# Mutating a nanobody against an SH3 domain-containing protein

The target was an SH3 domain-containing protein from Thermomonosporaceae: MKTLYKAAIAVMAGVMGTGTVAVPAAFADAGPAGVPVAVPAVNAYAKGLVTSHHRLAIRARPTTHSRVLGHLHPGQIVDIKCWARGQSVHGDRTWYRLGISTPEWVAGRYIRIIKGRVHHC

The starting nanobody, numbered sequentially along its chain, was: QLQLVESGGGLVQPGGSLRLSCEASGSTDGILVNAWYRQAPGKQRELVAWIIDDDSTGYADSVKGRFTISRDNAKNTVYLQMNSLRPEDTAIYYCAAYVLTDDDVERHWGKGTPVTVSS

A model of the two together, with the target as the first chain:
């Protein structure tokens, strides 16, 4: 599985020098003069394209024998938190955990990573 | 505002070929994915092929080996080369673009171009 990585950079380091901080990107302060800096998005989730022909089951565990929690739609873009090995689906044992609070899994056979990097859970 | 216009559809015999074009105009910055969908009469629109911003590609199993997606960034145009066409490829073909805005993704559609494969 190939991934891309985003970095967010903190700007708050300037004034004090003590405790220089990399601030996650994409949250610049308001105001035209005040905000400067792309903050590294070091924990930004990867983006996955749902490539299945039909709705894709969201599972409680990385197996097709676990409870279905919902569905994704063909062509949907979703946030991917991490990957793990699970049940083989059409020869692919990769499962992706969705980038939401509760553990939710989809078979990796039907996900193409289109942006960012996906780490092992 | 992003606009997508498909062309190149038409009537073709089984085993024939067509090349579809999708020209993008307006706000083309931020496109992450260009894709082709198709919708046969009475069926739901289905994803057929896609190309992402690093030019890697993917295909639905039903078209692998027969269809090729490509992109010409100088012309803001995405192509779908369709070879070895079958009657079941008959559909309206839609171009789509997925655009990243503030870490959200929006999908934009073209108007569609009809393809008929008939003996």
């Amino acid at each position: 599985m190939k991934t891309l990585y985003k970095a967010a950079i903190a700007v708050m380091a300037g004034v004090m020098g003590t405790g220089t901080v990399a601030v996650p990107a994409a949250f610049a302060d308001a105001g035209p003069a005040g905000v400067p800096v792309a903050v590294p998005a070091v924990n930004a989730y990867a983006k996955g394209l749902v490539t299945s022909h039909h709705r894709l089951a969201i599972r409680a565990r990385p197996t097709t024998h676990s409870r279905v929690l919902g569905h994704l739609h063909p062509g949907q873009i979703v946030d991917i938190k991490c990957w793990a090995r699970g049940q083989s689906v059409h020869g692919d044992r990769t499962w992706y955990r969705l980038g939401i609070s509760t553990p939710e899994w989809v078979a990796g056979r039907y996900i193409r990573i289109i942006k960012g990097r996906v780490h092992h859970c | 505002q992003l606009q997508l216009v498909e062309s190149g559809g038409g009537l073709v015999q089984p085993g024939g070929s067509l090349r579809l074009s999708c020209e993008a105009s307006g706000s083309t910055d931020g496109i992450l994915v260009n894709a082709w969908y198709r919708q046969a009469p009475g069926k739901q629109r289905e994803l057929v092929a896609w190309i992402i911003d690093d030019d890697s590609t993917g295909y639905a199993d039903s078209v692998k080996g027969r269809f090729t997606i490509s992109r010409d960034n100088a012309k803001n145009t995405v192509y779908l080369q369709m070879n070895s066409l079958r009657p079941e490829d008959t559909a309206i073909y839609y171009c789509a673009a997925y655009v990243l805005t503030d870490d959200d993704v929006e999908r934009h559609w073209g108007k569609g171009t009809p393809v008929t494969v008939s003996s």

All structures and binding outcomes described here came from predictions of the complex, and none was measured.

## Candidate 1: I52T

I52T, in CDR2, ranked lower than the starting design. The binder's I52 had rested against target I114, pairing two hydrophobic side chains, whereas the threonine variant could not be placed with confidence. Threonine keeps the branched shape but is shorter and carries a hydroxyl, so it probably offered I114 a poorer nonpolar partner.

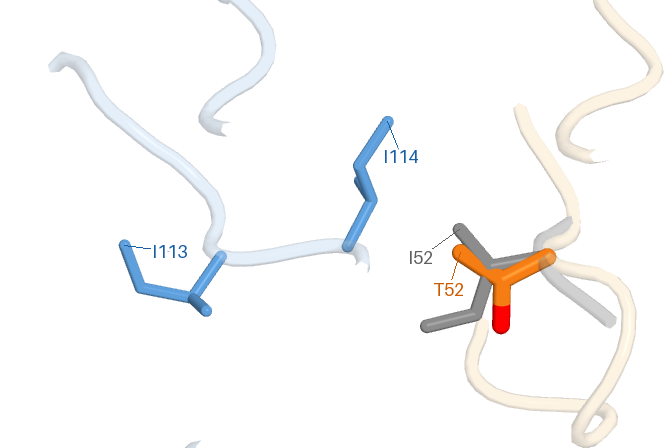
I52T overlaid on the earlier pose near target I113 and I114, with the old side chain gray, the new one orange and target residues blue. In every panel, a dashed line is a polar contact in that particular model; the description keeps to bonds found in a majority of the models.

## Candidate 2: Y98W

The CDR3 mutation Y98W underperformed the start in silico. Tyrosine had lain against target L49 and I77 while hydrogen bonding to the backbone of target G75. No reliable pose emerged with tryptophan, which is also aromatic but bulkier and lacks the hydroxyl. It may have been unable to combine the packing with the hydrogen bond.

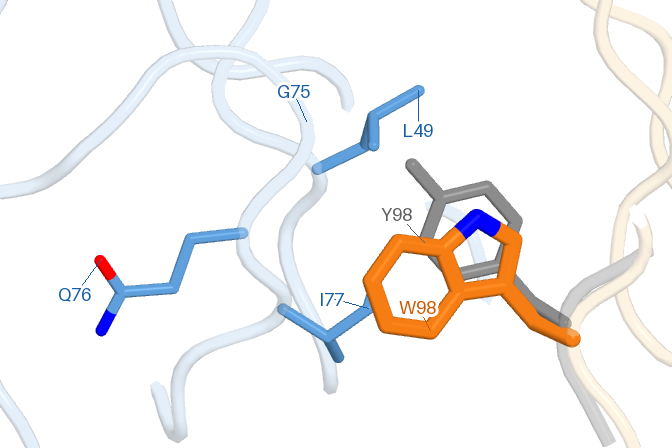
Y98W on the earlier pose, with target L49, G75, Q76 and I77.

## Candidate 3: L32W

With L32W in CDR1, the nanobody ranked below the start. Leucine had packed against target K115, a residue whose long hydrocarbon stem can accept nonpolar neighbors despite its charged tip. The variant's placement was uncertain, but a large, rigid ring plausibly fitted this spot less well than leucine.

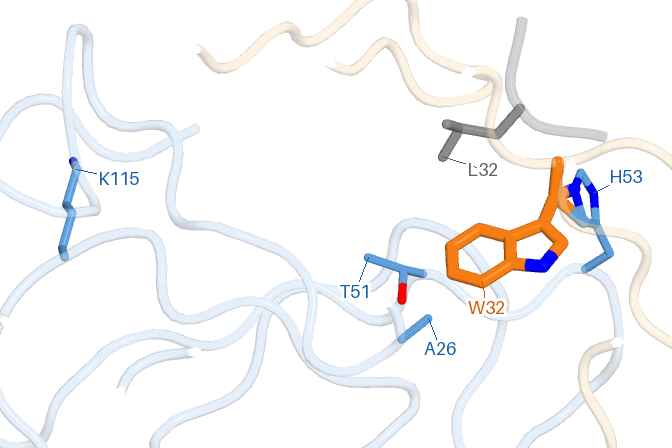
L32W shown with target A26, T51, H53 and K115.

## Candidate 4: Y98L

Y98L ranked lower than the starting design. Leucine preserved hydrophobic character for target L49 and I77, but its side chain could not replace tyrosine's hydrogen bond to the target G75 backbone. Although there was no dependable pose to inspect, the result suggested that hydrophobicity alone was not enough here.

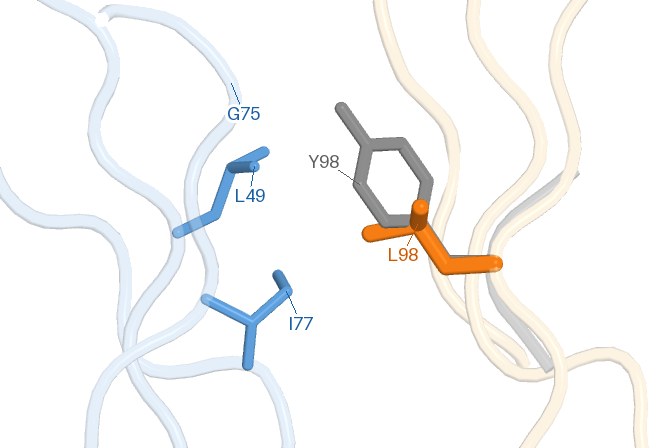
Y98L on the earlier pose, beside target L49, G75 and I77.

## Candidate 5: G58R

G58R, in CDR2, underperformed the start in silico. Glycine had only grazed target R112, and the arginine variant found no convincing position on the target. A long, positive side chain next to another arginine could have caused crowding, charge repulsion or both.

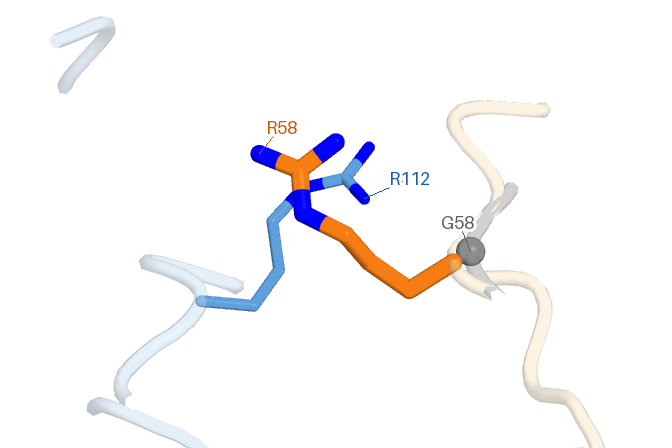
G58R on the earlier pose, next to target R112.

## Candidate 6: V105Y

The candidate carrying V105Y in CDR3 ranked below the start. Valine had made a compact hydrophobic contact with target I77. The tyrosine variant's binding mode remained unresolved, perhaps because its much longer side chain could not fit where valine had sat.

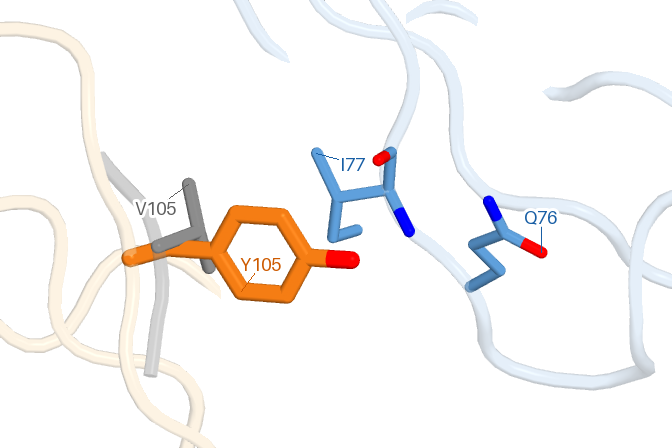
V105Y on the earlier pose, with target Q76 and I77.

## Candidate 7: L32Y

L32Y underperformed the starting design in silico. It replaced the leucine that had leaned on target K115 and, like tryptophan, yielded no trustworthy pose. Together, the two aromatic substitutions suggested that this CDR1 position was better served by a smaller aliphatic side chain.

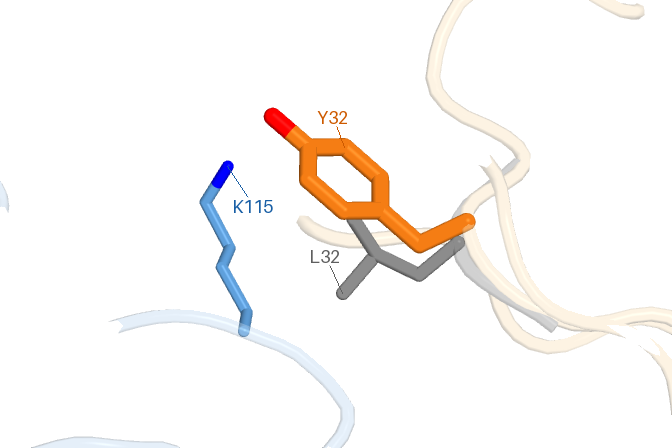
L32Y on the earlier pose, beside target K115.

## Candidate 8: S56D

S56D, in CDR2, ranked higher than the start and became the running best. Serine had hydrogen bonded to target R112, and aspartate formed a salt bridge with the same residue. A negative carboxylate complements arginine in both charge and hydrogen bonding, which likely explained the gain. Elsewhere, the salt bridge between binder D61 and target R109 disappeared, so the candidate advanced despite giving up a favorable contact.

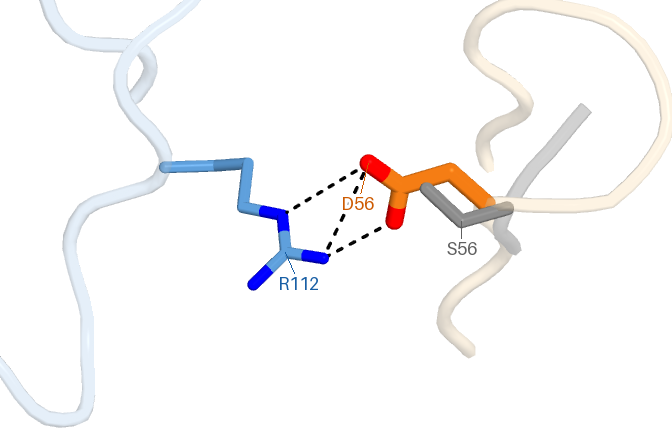
S56D and target R112, with the previous binder overlaid on the new pose.

## Candidate 9: Y98L

Y98L, this time added to the S56D design, ranked far lower than the running best. Tyrosine had still been touching target L49 and I77 and bonding to the G75 backbone, and the leucine variant again could not be placed reliably. The salt bridge in CDR2 apparently did not make this CDR3 ring and its hydroxyl dispensable.

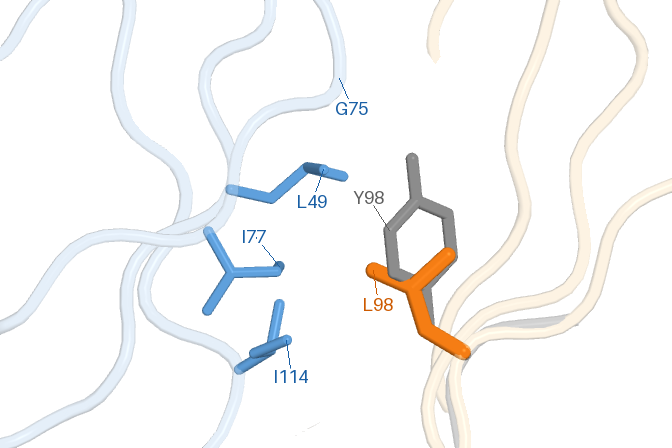
Y98L on the earlier pose, among target L49, G75, I77 and I114.

## Candidate 10: V33I

The CDR1 mutation V33I underperformed the S56D design in silico by a wide margin. Valine had sat against target I114, while isoleucine left the complex poorly defined. The two differ by just a methylene group, which suggested a close fit with little spare room. A chemically conservative mutation can still carry a large predicted cost.

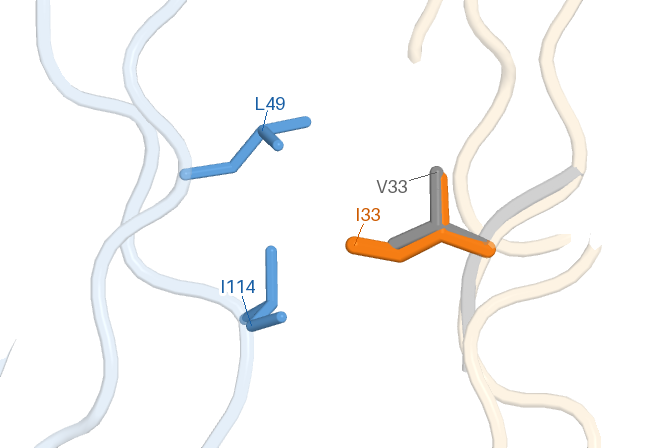
V33I on the earlier pose, with target L49 and I114.

## Candidate 11: D102G

D102G, in CDR3, outperformed the running best in silico, and S56D/D102G was carried forward. Neither aspartate nor glycine made a persistent target contact here, so direct contacts did not explain the result. Glycine may have let the loop adopt a more suitable backbone shape. The binder's K64 also ceased to lie near target R109, possibly easing repulsion between their positive charges.

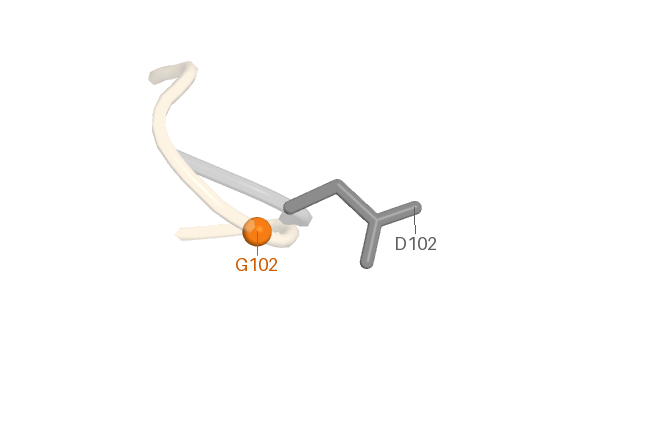
D102G with the previous binder overlaid on the new pose and no target residue near enough to draw.

## Candidate 12: D29W

D29W, in CDR1, ranked about level with S56D/D102G and was not retained. Neither the aspartate nor the tryptophan engaged the target consistently. A large hydrophobic side chain generally helps only when it has a surface to cover, and this one seemed to find none.

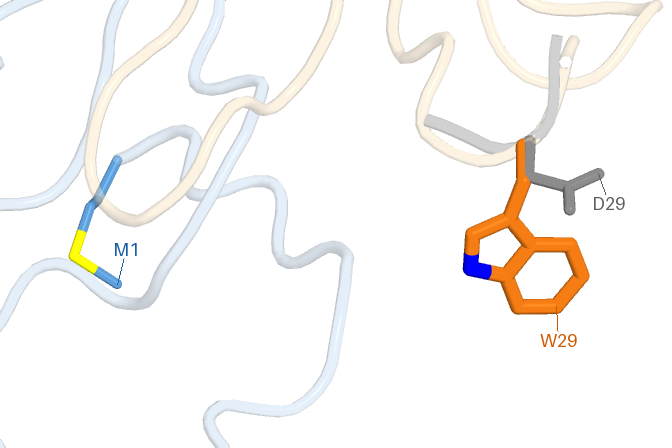
D29W shown with target M1.

## Candidate 13: D29V

D29V left the ranking essentially unchanged, so S56D/D102G remained the running best. The modelled pose shifted, but valine, like aspartate, formed no lasting target contact. Similar results with acidic, aromatic and small aliphatic residues implied that position 29 contributed little to the interface.

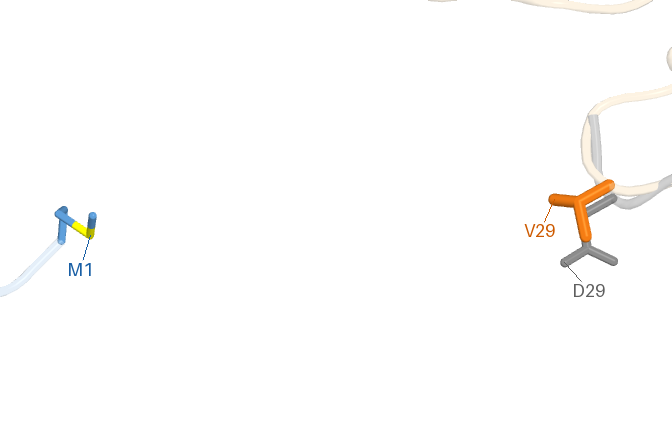
D29V shown with target M1.

## Candidate 14: W50E

With W50E in CDR2, the candidate ranked far below the running best. Tryptophan had covered target L49 and T51, and no credible pose was obtained with glutamate. Trading a broad ring for a carboxylate probably removed packing surface and put a charge beside the nonpolar L49. An acidic residue had helped at position 56, but that benefit did not extend to this part of the loop.

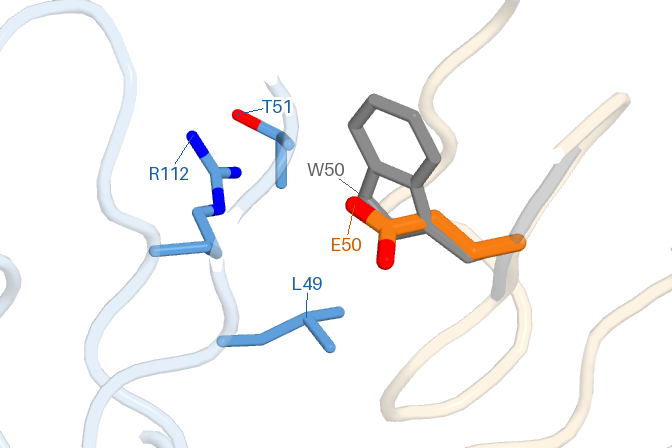
W50E on the earlier pose, with target L49, T51 and R112.

## Candidate 15: L100D

L100D, in CDR3, outperformed S56D/D102G in silico and joined those mutations in the running best. Leucine had simply packed against target K115. Aspartate kept that contact and added a salt bridge to the lysine's charged tip.

The pose also shifted. Binder L47 now met target P74, binder W50 gained target R112 while leaving L49, and the backbone of binder G102 hydrogen bonded to target K115. The backbone hydrogen bond from binder D103 to target K47 was lost. The new charge pair was a plausible source of the improvement, though the wider rearrangement may have contributed.

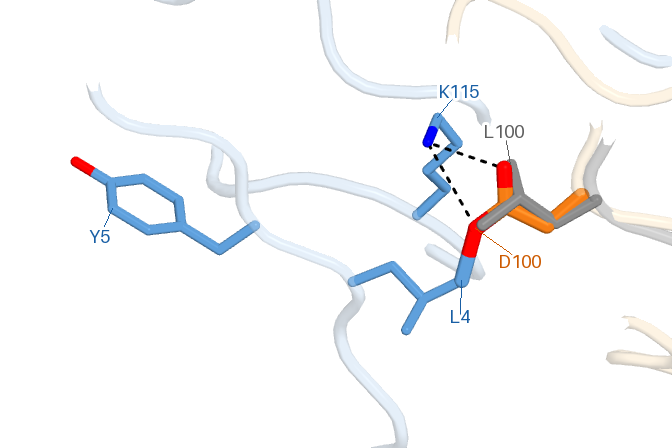
L100D shown with target L4, Y5 and K115.

## Candidate 16: G30R

G30R, in CDR1, ranked on a par with the running best and was not kept. Position 30 had no consistent target partner as either glycine or arginine. The added bulk and charge presumably mattered little here, unlike at position 58, where glycine had bordered target R112.

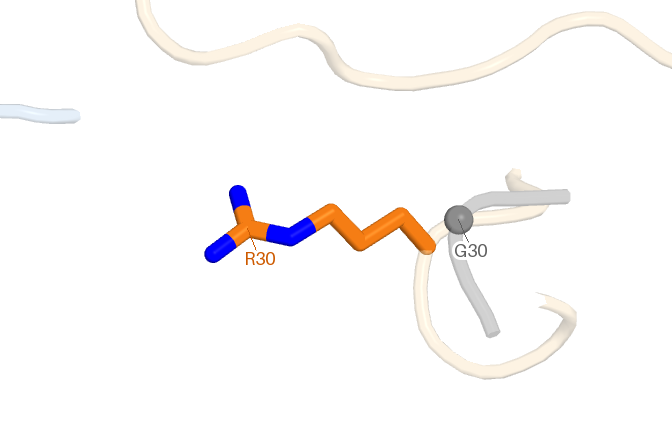
G30R, with no target residue near enough to draw.

## The S56D/D102G/L100D design

The best design overall carried S56D/D102G/L100D: QLQLVESGGGLVQPGGSLRLSCEASGSTDGILVNAWYRQAPGKQRELVAWIIDDDDTGYADSVKGRFTISRDNAKNTVYLQMNSLRPEDTAIYYCAAYVDTGDDVERHWGKGTPVTVSS

It ranked far higher than the start, and its interface was predicted with moderate confidence.

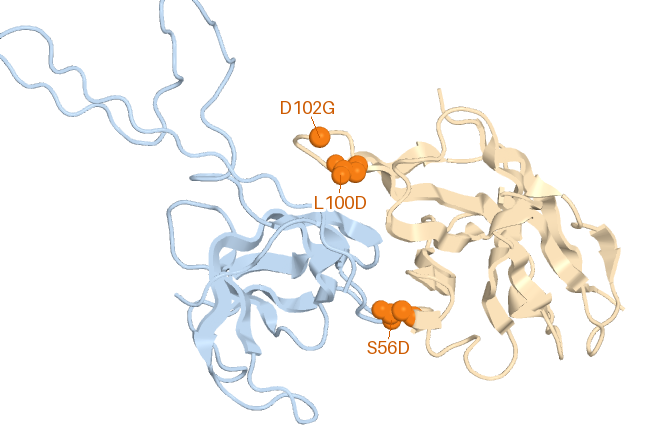
The whole complex, with the target pale blue, the binder pale orange and the S56D/D102G/L100D changes as orange spheres.

## What the predictions favored

The predictions favored closely fitted hydrophobic packing on the target's strands, around L49, I77 and I114. In the final model, binder L32, V33 and V105 supplied aliphatic side chains to this patch, while Y98 combined ring packing with a hydrogen bond to the target G75 backbone. Binder W50 provided a broad aromatic surface for target T51 and R112.

Around this core, the preferred designs placed acidic side chains opposite basic ones: binder D56 with target R112, and binder D100 with target K115. Glycine was favored over aspartate at 102. Binder D104 also paired with target K47, and binder Y59 and D61 hydrogen bonded to target H53, although those positions were never varied.

The changes to avoid, by these predictions, were larger side chains at 32, 33 and 105, threonine at 52, glutamate at 50, arginine at 58, and leucine or tryptophan at 98. Mutations at 29 and 30 made little difference. Predicted binding was best when the hydrophobic core residues were preserved and negative charge was added where a side chain already touched a target arginine or lysine.